# Mutating a nanobody against a RelE/StbE family toxin

## The starting design

The starting design is a 125-residue nanobody modelled against a largely helical face of a bacterial type II toxin-antitoxin mRNA interferase toxin of the RelE/StbE family. Every structure and binding outcome described here comes from prediction, and none has been measured.

Target sequence: MWQVLFTEKSEQEIKSSIKKGDISEDDMRVISIWIKQVKKHGPESLGQNSNWNDHALDRQWSGHRASNYSFNGRIIYRVDGKKIIVKVVRITPDHDYS

Starting nanobody: EVQLVESGGGLVQPGGSLRLSCAASGFTSNLAEIAWFRQAPGKEREGVSGIVPLFGYTYYADSVKGRFTISSDNAKNTVYLQMNSLRPEDTAVYYCARVDDFIGGVLSPEEYDYWGKGTLVTVSS

Modelled complex:
């Protein structure tokens, strides 16, 4: 069974984004669907639905992947064995994932 | 062995306040959603409020918005429901429920796997 883990930074980003209104109620539902999808079927299953726009990242994020939870909202994660480690959840400019 | 234990119920006059607690023990996952449900005699169980403690995400049924506040103390594995401006129609057994995934703000009893035994709240003059 797959595990989804959030780094301390990603937890703080989600809390802050909810407080600021940058993550909406609909966005929370999409993020929850993403979590359920990868827990049940694994991260490779994200490629079966193009709406996730799941793809590998390069440069400073080499070894990580990104999925969309909204038009501008990104989940950046890495896979480590049967664990999915979420590092970033926020609205991100197209070329800046820091 | 996992447990949810509600406390804080009692008899209160209309306009009064109560604070309910839901203490969790034995759970190993920190990604959880906790919600309060209530059931009045002869009625179906209905959702009241929920929280994802890891993210500080809270939500409320329309009937309690502005009167009830949900919060958590993660160090104590406890969720609280502060109930203010209580009305006779708030009279019910209040249940704490938990799921180890989060469902993003849906107050549907069938989505929750673990349930406490309930605590009675009576609002009467």
């Amino acid at each position: 069974m797959w595990q989804v883990l959030f780094t301390e930074k990603s937890e703080q980003e989600i809390k802050s984004s909810i407080k600021k209104g940058d993550i909406s109620e609909d966005d929370m539902r999409v993020i929850s669907i993403w979590i359920k999808q990868v827990k049940k079927h694994g991260p490779e299953s994200l490629g079966q639905n193009s709406n996730w726009n799941d793809h590998a990242l390069d440069r400073q994020w080499s070894g990580h992947r990104a999925s969309n939870y909204s038009f501008n909202g990104r989940i950046i994660y890495r896979v480590d064995g049967k664990k999915i480690i979420v590092k970033v959840v926020r609205i991100t400019p197209d070329h800046d994932y820091s | 062995e996992v447990q949810l234990v509600e406390s804080g119920g009692g008899l209160v006059q209309p306009g009064g306040s109560l604070r309910l607690s839901c203490a969790a023990s034995g759970f190993t996952s920190n990604l959880a959603e906790i919600a309060w449900f209530r059931q009045a005699p002869g009625k179906e169980r209905e959702g009241v409020s929920g929280i994802v403690p890891l993210f500080g995400y809270t939500y409320y049924a329309d009937s309690v918005k502005g009167r009830f506040t949900i919060s958590s103390d993660n160090a104590k594995n406890t969720v609280y429901l502060q109930m203010n401006s209580l009305r006779p129609e708030d009279t019910a057994v209040y249940y704490c429920a938990r799921v180890d995934d989060f469902i993003g703000g849906v107050l549907s009893p069938e989505e929750y796997d673990y349930w406490g035994k309930g605590t009675l709240v009576t609002v009467s003059s």

Residues are numbered sequentially along each chain, without an antibody numbering scheme. In the nanobody's CDR1, L31 rests on target I35. In CDR2, L54 lies against target E11, F55 covers target F6, E11 and I14, and Y57 meets target M28. In CDR3, D101 forms a salt bridge with target K39, F102 lies across target M28, S32 and I35, and I103 leans on target K36.

All mutations are in the nanobody. Each variant is made from the running best, initially the starting design, and its mutations are carried forward only if it improves on that design.

## L54D/F55I

With L54D/F55I, predicted affinity falls sharply. No reliable complex emerges, so any explanation rests on the contacts given up. Aspartate at 54 would put a negative charge beside target E11, while isoleucine at 55 lacks the flat ring that covers target F6 and I14. Either could be responsible.

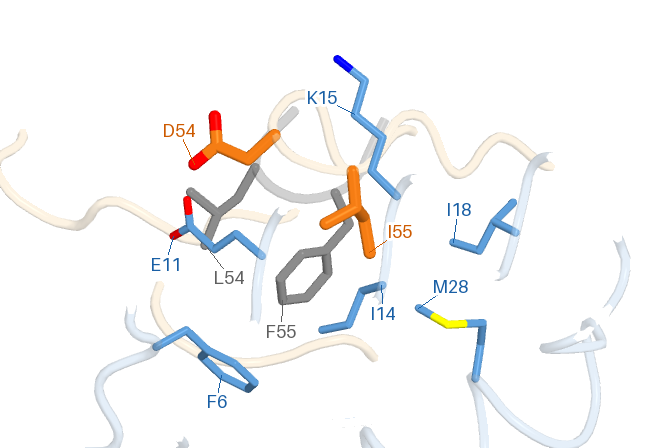
L54D/F55I near target F6, E11 and I14, with old side chains in gray, new ones in orange and target residues in blue. Throughout, dashed lines are the polar contacts of just the one model drawn; the discussion ignores those that don't recur across predictions.

## F55N/F102W

F55N/F102W is expected to be a much weaker binder. Both interface phenylalanines change, and the model cannot settle on a placement. Asparagine is small and polar for the surface around target F6 and I14, and tryptophan may be awkwardly large between target M28 and I35.

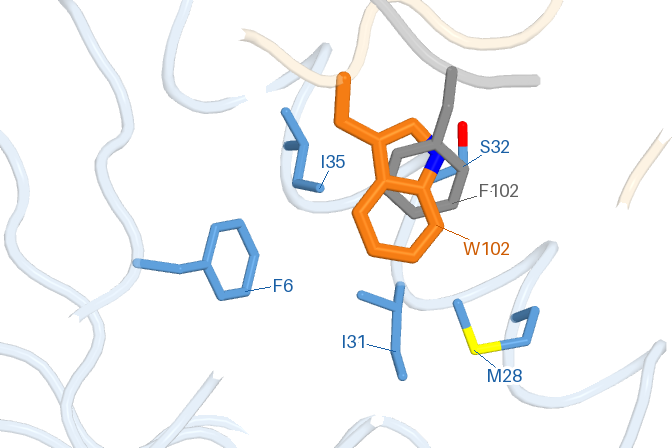
F102W beside target M28, S32 and I35.

## Y57G/V99T/I103V

The combination Y57G/V99T/I103V is predicted to be very harmful. Glycine removes the side chain that meets target M28, and valine shortens the one against target K36. V99, in CDR3, has no steady target contact but might support the loop. With the docking uncertain, these effects cannot be separated.

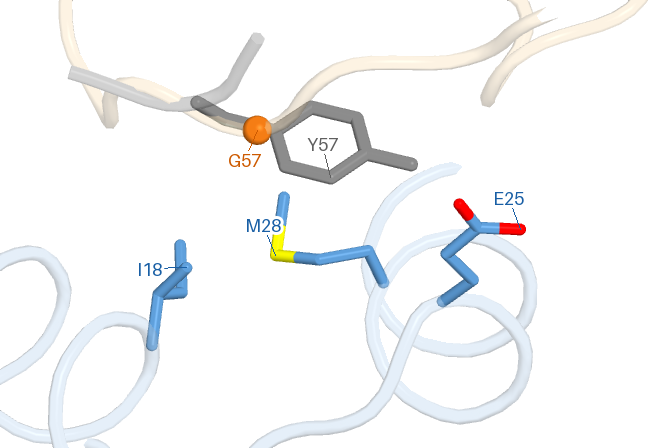
Y57G near target I18, E25 and M28.

## Y57F/F102P

Y57F/F102P is predicted to be harmless but no improvement, and is not kept. Without its hydroxyl, the ring at 57 reaches target I18 and E25 as well as M28. P102 only grazes target S32 and I35, but nanobody G104 gains a backbone hydrogen bond to S32, while nanobody L31 and D101 add packing against target F6 and K39, respectively. These gains may offset the loss of the ring at 102.

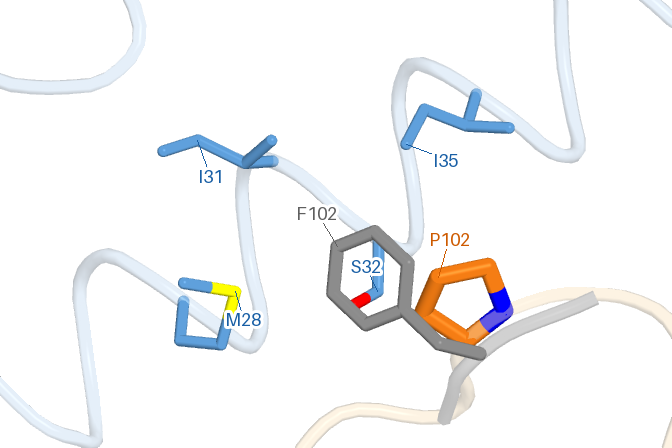
F102P beside target M28, S32 and I35.

## N30P/L54H

Predicted affinity falls with N30P/L54H. In CDR1, N30 only brushes target E11, whereas P30 lies against target F6. H54 hydrogen-bonds to E11. The nanobody shifts, bringing its L31 onto target I31 and S32 and giving its Y57 a hydrogen bond to target E25. However, D101 loses its salt bridge with target K39 and F102 leaves S32, and these CDR3 losses may outweigh the gains.

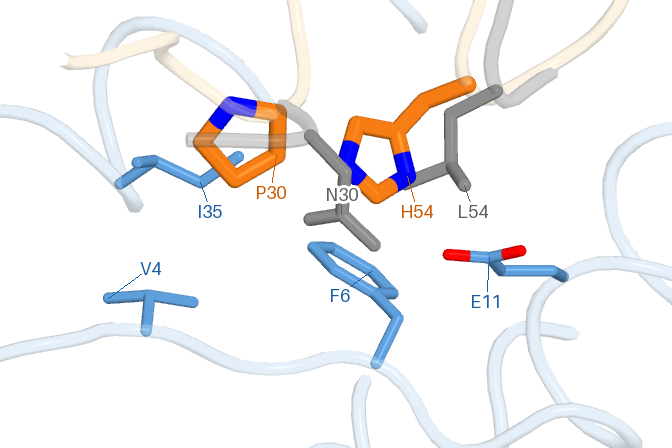
N30P/L54H near target F6 and E11.

## D101F/F102I

D101F/F102I causes a large drop in predicted affinity. Phenylalanine at 101 cannot form the salt bridge with target K39, and isoleucine at 102 offers a smaller, branched surface to target M28, S32 and I35. No dependable pose is found. The lost charge is a plausible cause, although it is not tested alone.

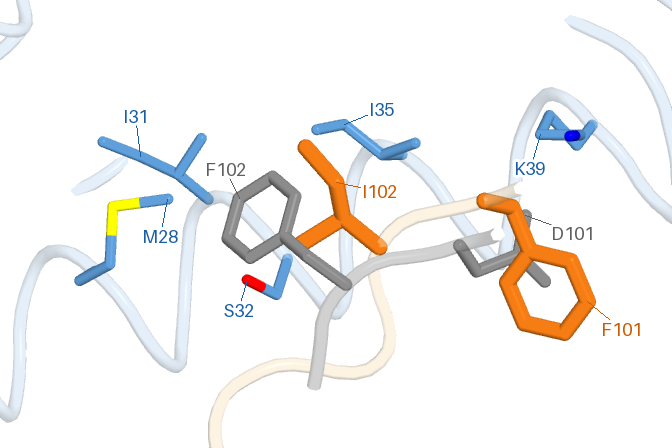
D101F/F102I near target M28, S32, I35 and K39.

## N30K/G104K/E111D

N30K/G104K/E111D is expected to be a weaker binder, and its placement is uncertain. Lysine at 30 could suit the acidic target E11 nearby. In CDR3, however, G104 skims target R29 and S32, where a lysine could bring crowding and charge repulsion. E111, also in CDR3, has no steady contact to lose. Position 104 is therefore the likeliest suspect.

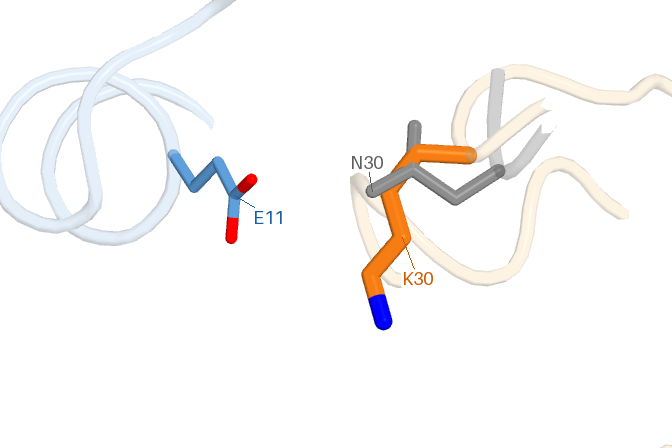
N30K near target E11, with the variant laid onto the earlier design's pose.

## F55N/Y57N

For F55N/Y57N, predicted affinity falls steeply. Two CDR2 aromatics become short amides, and no convincing complex forms in the model. Asparagines would probably cover target F6, I14 and M28 poorly, and their polar groups are costly to bury against such side chains.

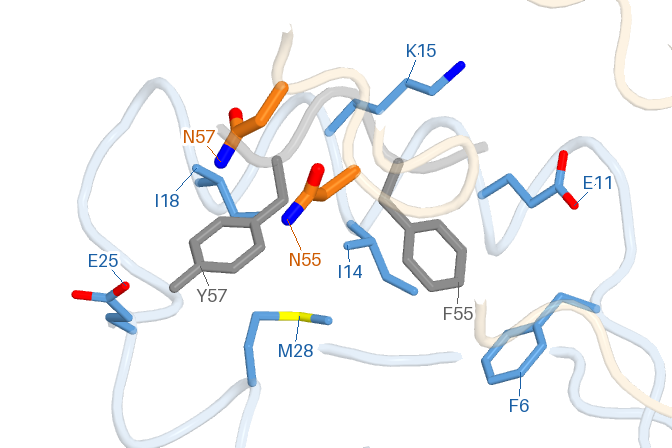
F55N/Y57N near target F6, I14 and M28.

## Y57G/V99T/Y112L

Y57G/V99T/Y112L is expected to be a far weaker binder. Again the docking is unresolved. Of the replaced residues, only Y57 holds a steady contact, with target M28, which suggests that position 57 needs a side chain. V99T accompanies Y57G both times, however, and changes at 99 or 112 could disturb CDR3 indirectly.

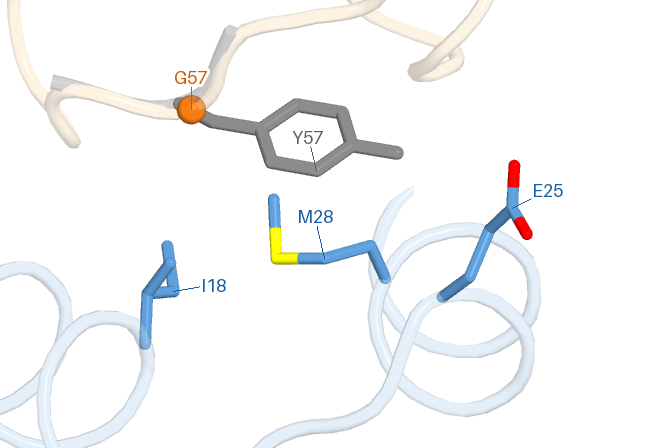
Y57G near target I18, E25 and M28, with the variant laid onto the earlier design's pose.

## F55L/F102I

The pair F55L/F102I is predicted to be strongly harmful. Both positions stay hydrophobic, yet the model finds no trustworthy arrangement against target F6, I14, M28 and I35. Hydrophobicity alone appears insufficient, and size or shape probably matters at one or both positions.

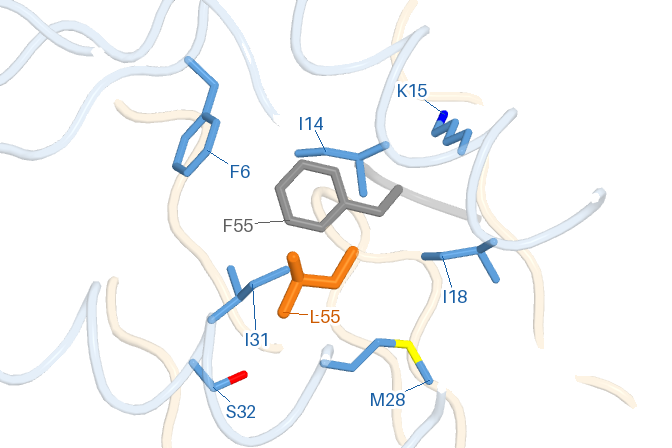
F55L near target F6, I14, I18 and M28.

## L54K/G104A

Predicted affinity is essentially unchanged by L54K/G104A, so neither mutation is retained. K54 preserves the leucine's packing against target E11 and adds a salt bridge, while A104 turns a glancing approach to target R29 into a steady contact. Both seem to fit, and the contacts do not explain why they bring no gain.

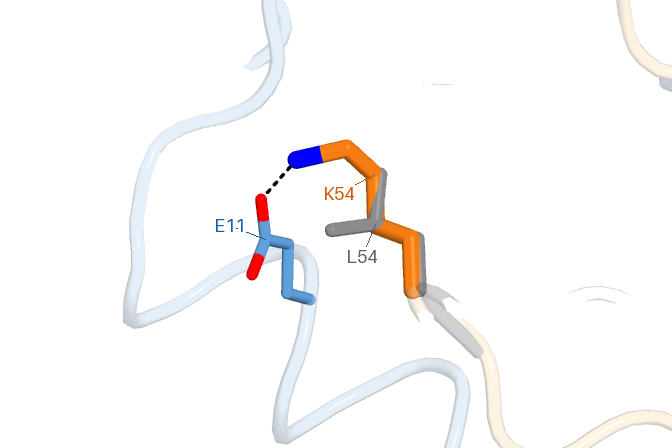
L54K beside target E11.

## L54W/D100E

L54W/D100E lowers predicted affinity and leaves the binding pose in doubt. Tryptophan may be too bulky for the place leucine occupies against target E11. In CDR3, D100 only just reaches target K39, and glutamate lengthens it without changing its charge, which seems the milder alteration.

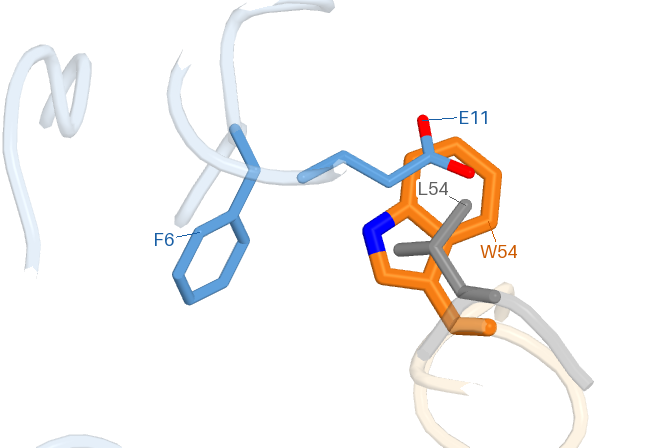
L54W near target F6 and E11.

## L31P/L54M/F55A

A much weaker binder is expected from L31P/L54M/F55A. No clear pose survives. Proline gives up the leucine contact with target I35 and constrains CDR1, while alanine removes the ring over target F6, E11 and I14. Methionine at 54 is comparatively conservative, but its own effect is hidden.

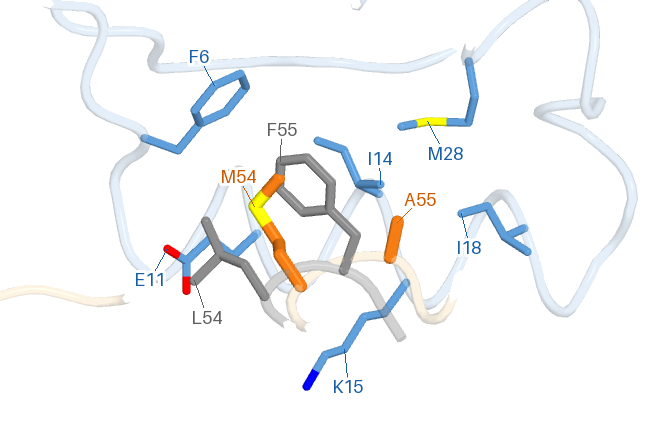
L54M/F55A near target F6, E11 and I14.

## P53A/F55M

With P53A/F55M, predicted affinity drops a long way. P53 makes only fleeting contact with target K15, but its rigidity may help shape CDR2. Methionine replaces the ring over target F6 and I14 with a flexible chain. A looser loop, poorer packing or both could explain why the model cannot place this variant with confidence.

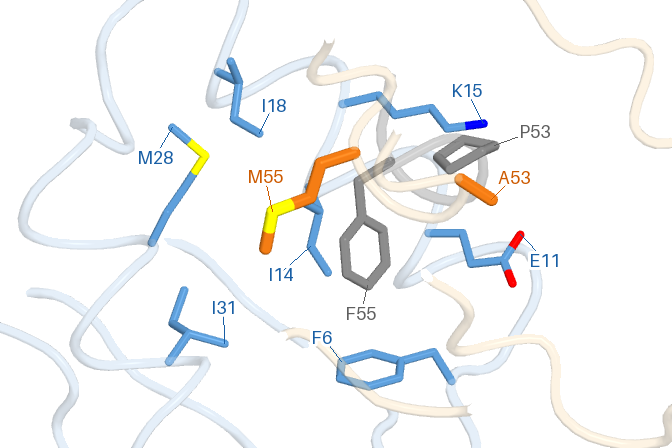
P53A/F55M near target F6, I14 and K15.

## D100E/D101E

Predicted affinity rises with D100E/D101E, which becomes the running best. Both residues keep their charge and gain a methylene. E101 forms its salt bridge with target K36 instead of K39, while E100 has no steady contact.

The nanobody also shifts. Its N30 and L54 move onto target F6 and its L31 gains target S32, while L54 leaves target E11, F55 leaves F6 and F102 leaves S32. Longer acidic side chains may allow a better overall seating, though neither mutation is isolated.

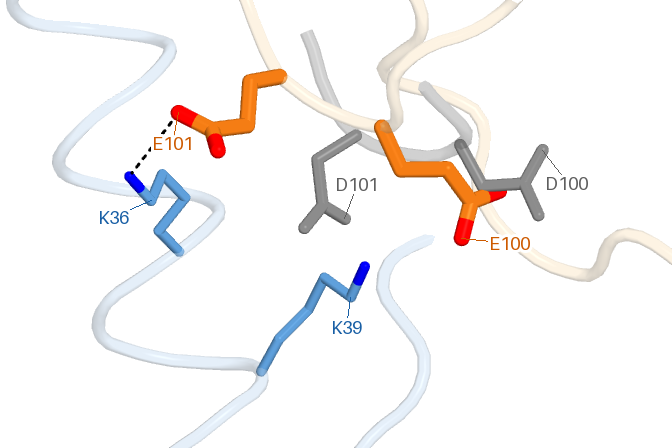
D100E/D101E near target K36 and K39.

## S29M/N30K/L31I

S29M/N30K/L31I is predicted to be helpful and is carried forward. In the shifted pose, S29 hydrogen-bonds to target K39, and N30 lies on target F6 and hydrogen-bonds to its backbone. M29 makes no steady contact, whereas K30 lies along target E11 and forms a salt bridge with it. Nanobody I31 trades target S32 and I35 for F6 and K39, and framework N74 loses a hydrogen bond to E11.

The new charge pair is a plausible source of the gain. If so, the earlier decline with N30K reflects its companion mutations or the different parent design.

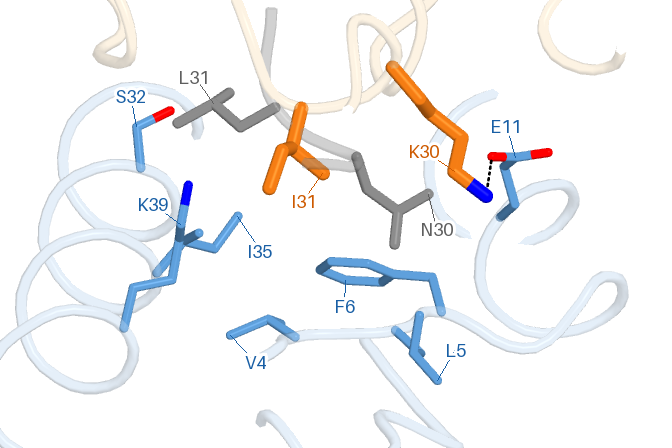
N30K/L31I near target F6, E11, S32, I35 and K39.

## K30H/F55M

K30H/F55M is predicted to be severely harmful. H30 stays against target E11, but a hydrogen bond replaces the salt bridge. F55 by now sits among target I14, I18, M28 and I31, and M55 touches the same residues. Elsewhere, nanobody L54 regains E11, F102 adds a backbone hydrogen bond to target S32, and Y57 loses its packing against target E25.

Such modest contact changes do not fully explain so large a fall. Histidine's mostly neutral ring may suit E11 less well, and methionine may fill the hydrophobic patch less snugly.

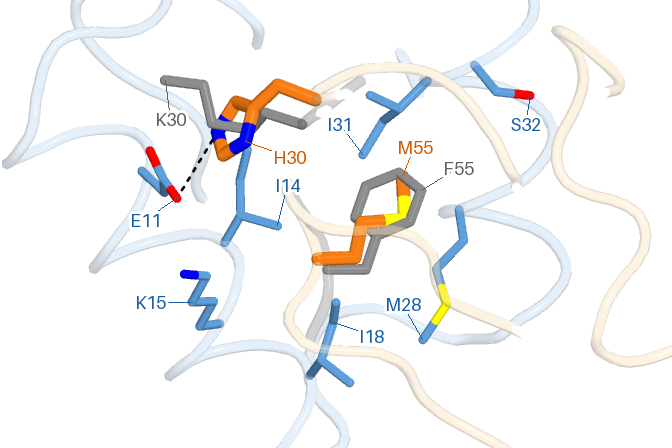
K30H/F55M near target E11, I14, I18, M28 and I31.

## I31L/Y57L

I31L/Y57L is expected to be a stronger binder and becomes the running best. The restored leucine at 31 keeps target F6 and releases K39. L57 keeps target M28 but gives up the tyrosine's hydrogen bond and packing with target E25. Meanwhile, nanobody L54 regains target E11, E101 lies closer along target K36, and F102 gains a backbone hydrogen bond to target S32. The leucines may let the loops settle better, and the hydrogen bond to E25 appears dispensable.

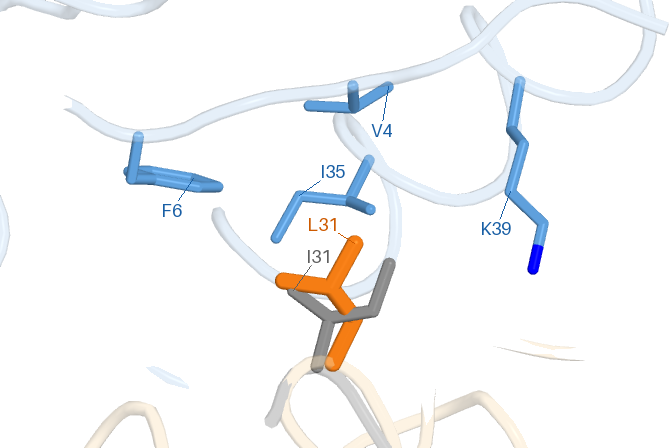
I31L near target V4, F6, I35 and K39.

## The final design

The best design overall is this last variant, which differs from the start by S29M/N30K/Y57L/D100E/D101E. It is predicted to bind far more strongly than the starting nanobody, and its interface is modelled with confidence. In this complex, nanobody E100 forms a salt bridge with target K39.

Final nanobody: EVQLVESGGGLVQPGGSLRLSCAASGFTMKLAEIAWFRQAPGKEREGVSGIVPLFGLTYYADSVKGRFTISSDNAKNTVYLQMNSLRPEDTAVYYCARVEEFIGGVLSPEEYDYWGKGTLVTVSS

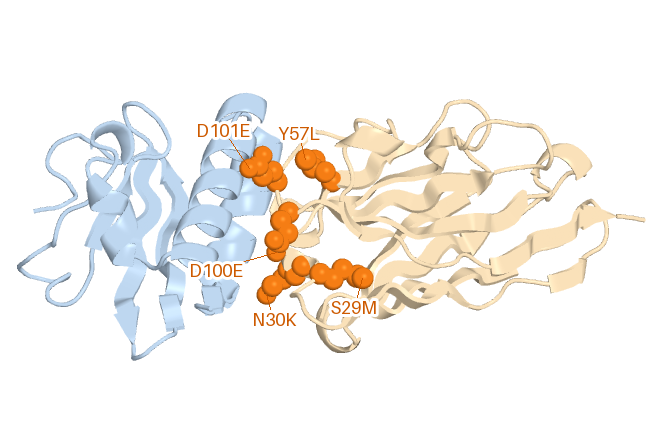
The whole final complex, with the target in pale blue, the nanobody in pale orange and side chains that differ from the start as orange spheres.

## What the target wants from a binder

The predictions favor a hydrophobic center flanked by complementary charges, although every preference is inferred from mutations made in combination.

At the center, they favor phenylalanine at nanobody position 55, against target I14, I18, M28 and I31. Every variant that replaces it is predicted to bind far more weakly. Leucines at 31 and 54 cover target F6, with L54 also reaching E11 and I14. Position 57 suits a substantial nonpolar side chain against target M28, leucine in the best design. F102 lies along target E25, M28 and R29 and hydrogen-bonds through its backbone to S32, though proline is tolerated alongside Y57F.

At the flanks, the predictions favor lysine at nanobody position 30, facing target E11, and glutamates at 100 and 101, facing target K39 and K36.

They disfavor variants that put glycine or asparagine at 57, isoleucine or tryptophan at 102, or aspartate, histidine or tryptophan at 54. Removing the charge at 101, exchanging K30 for histidine and placing lysine at 104 near target R29 also accompany lower predicted affinity. An added contact is worth judging by what happens across the whole interface, since a new salt bridge or hydrogen bond does not always bring a predicted gain.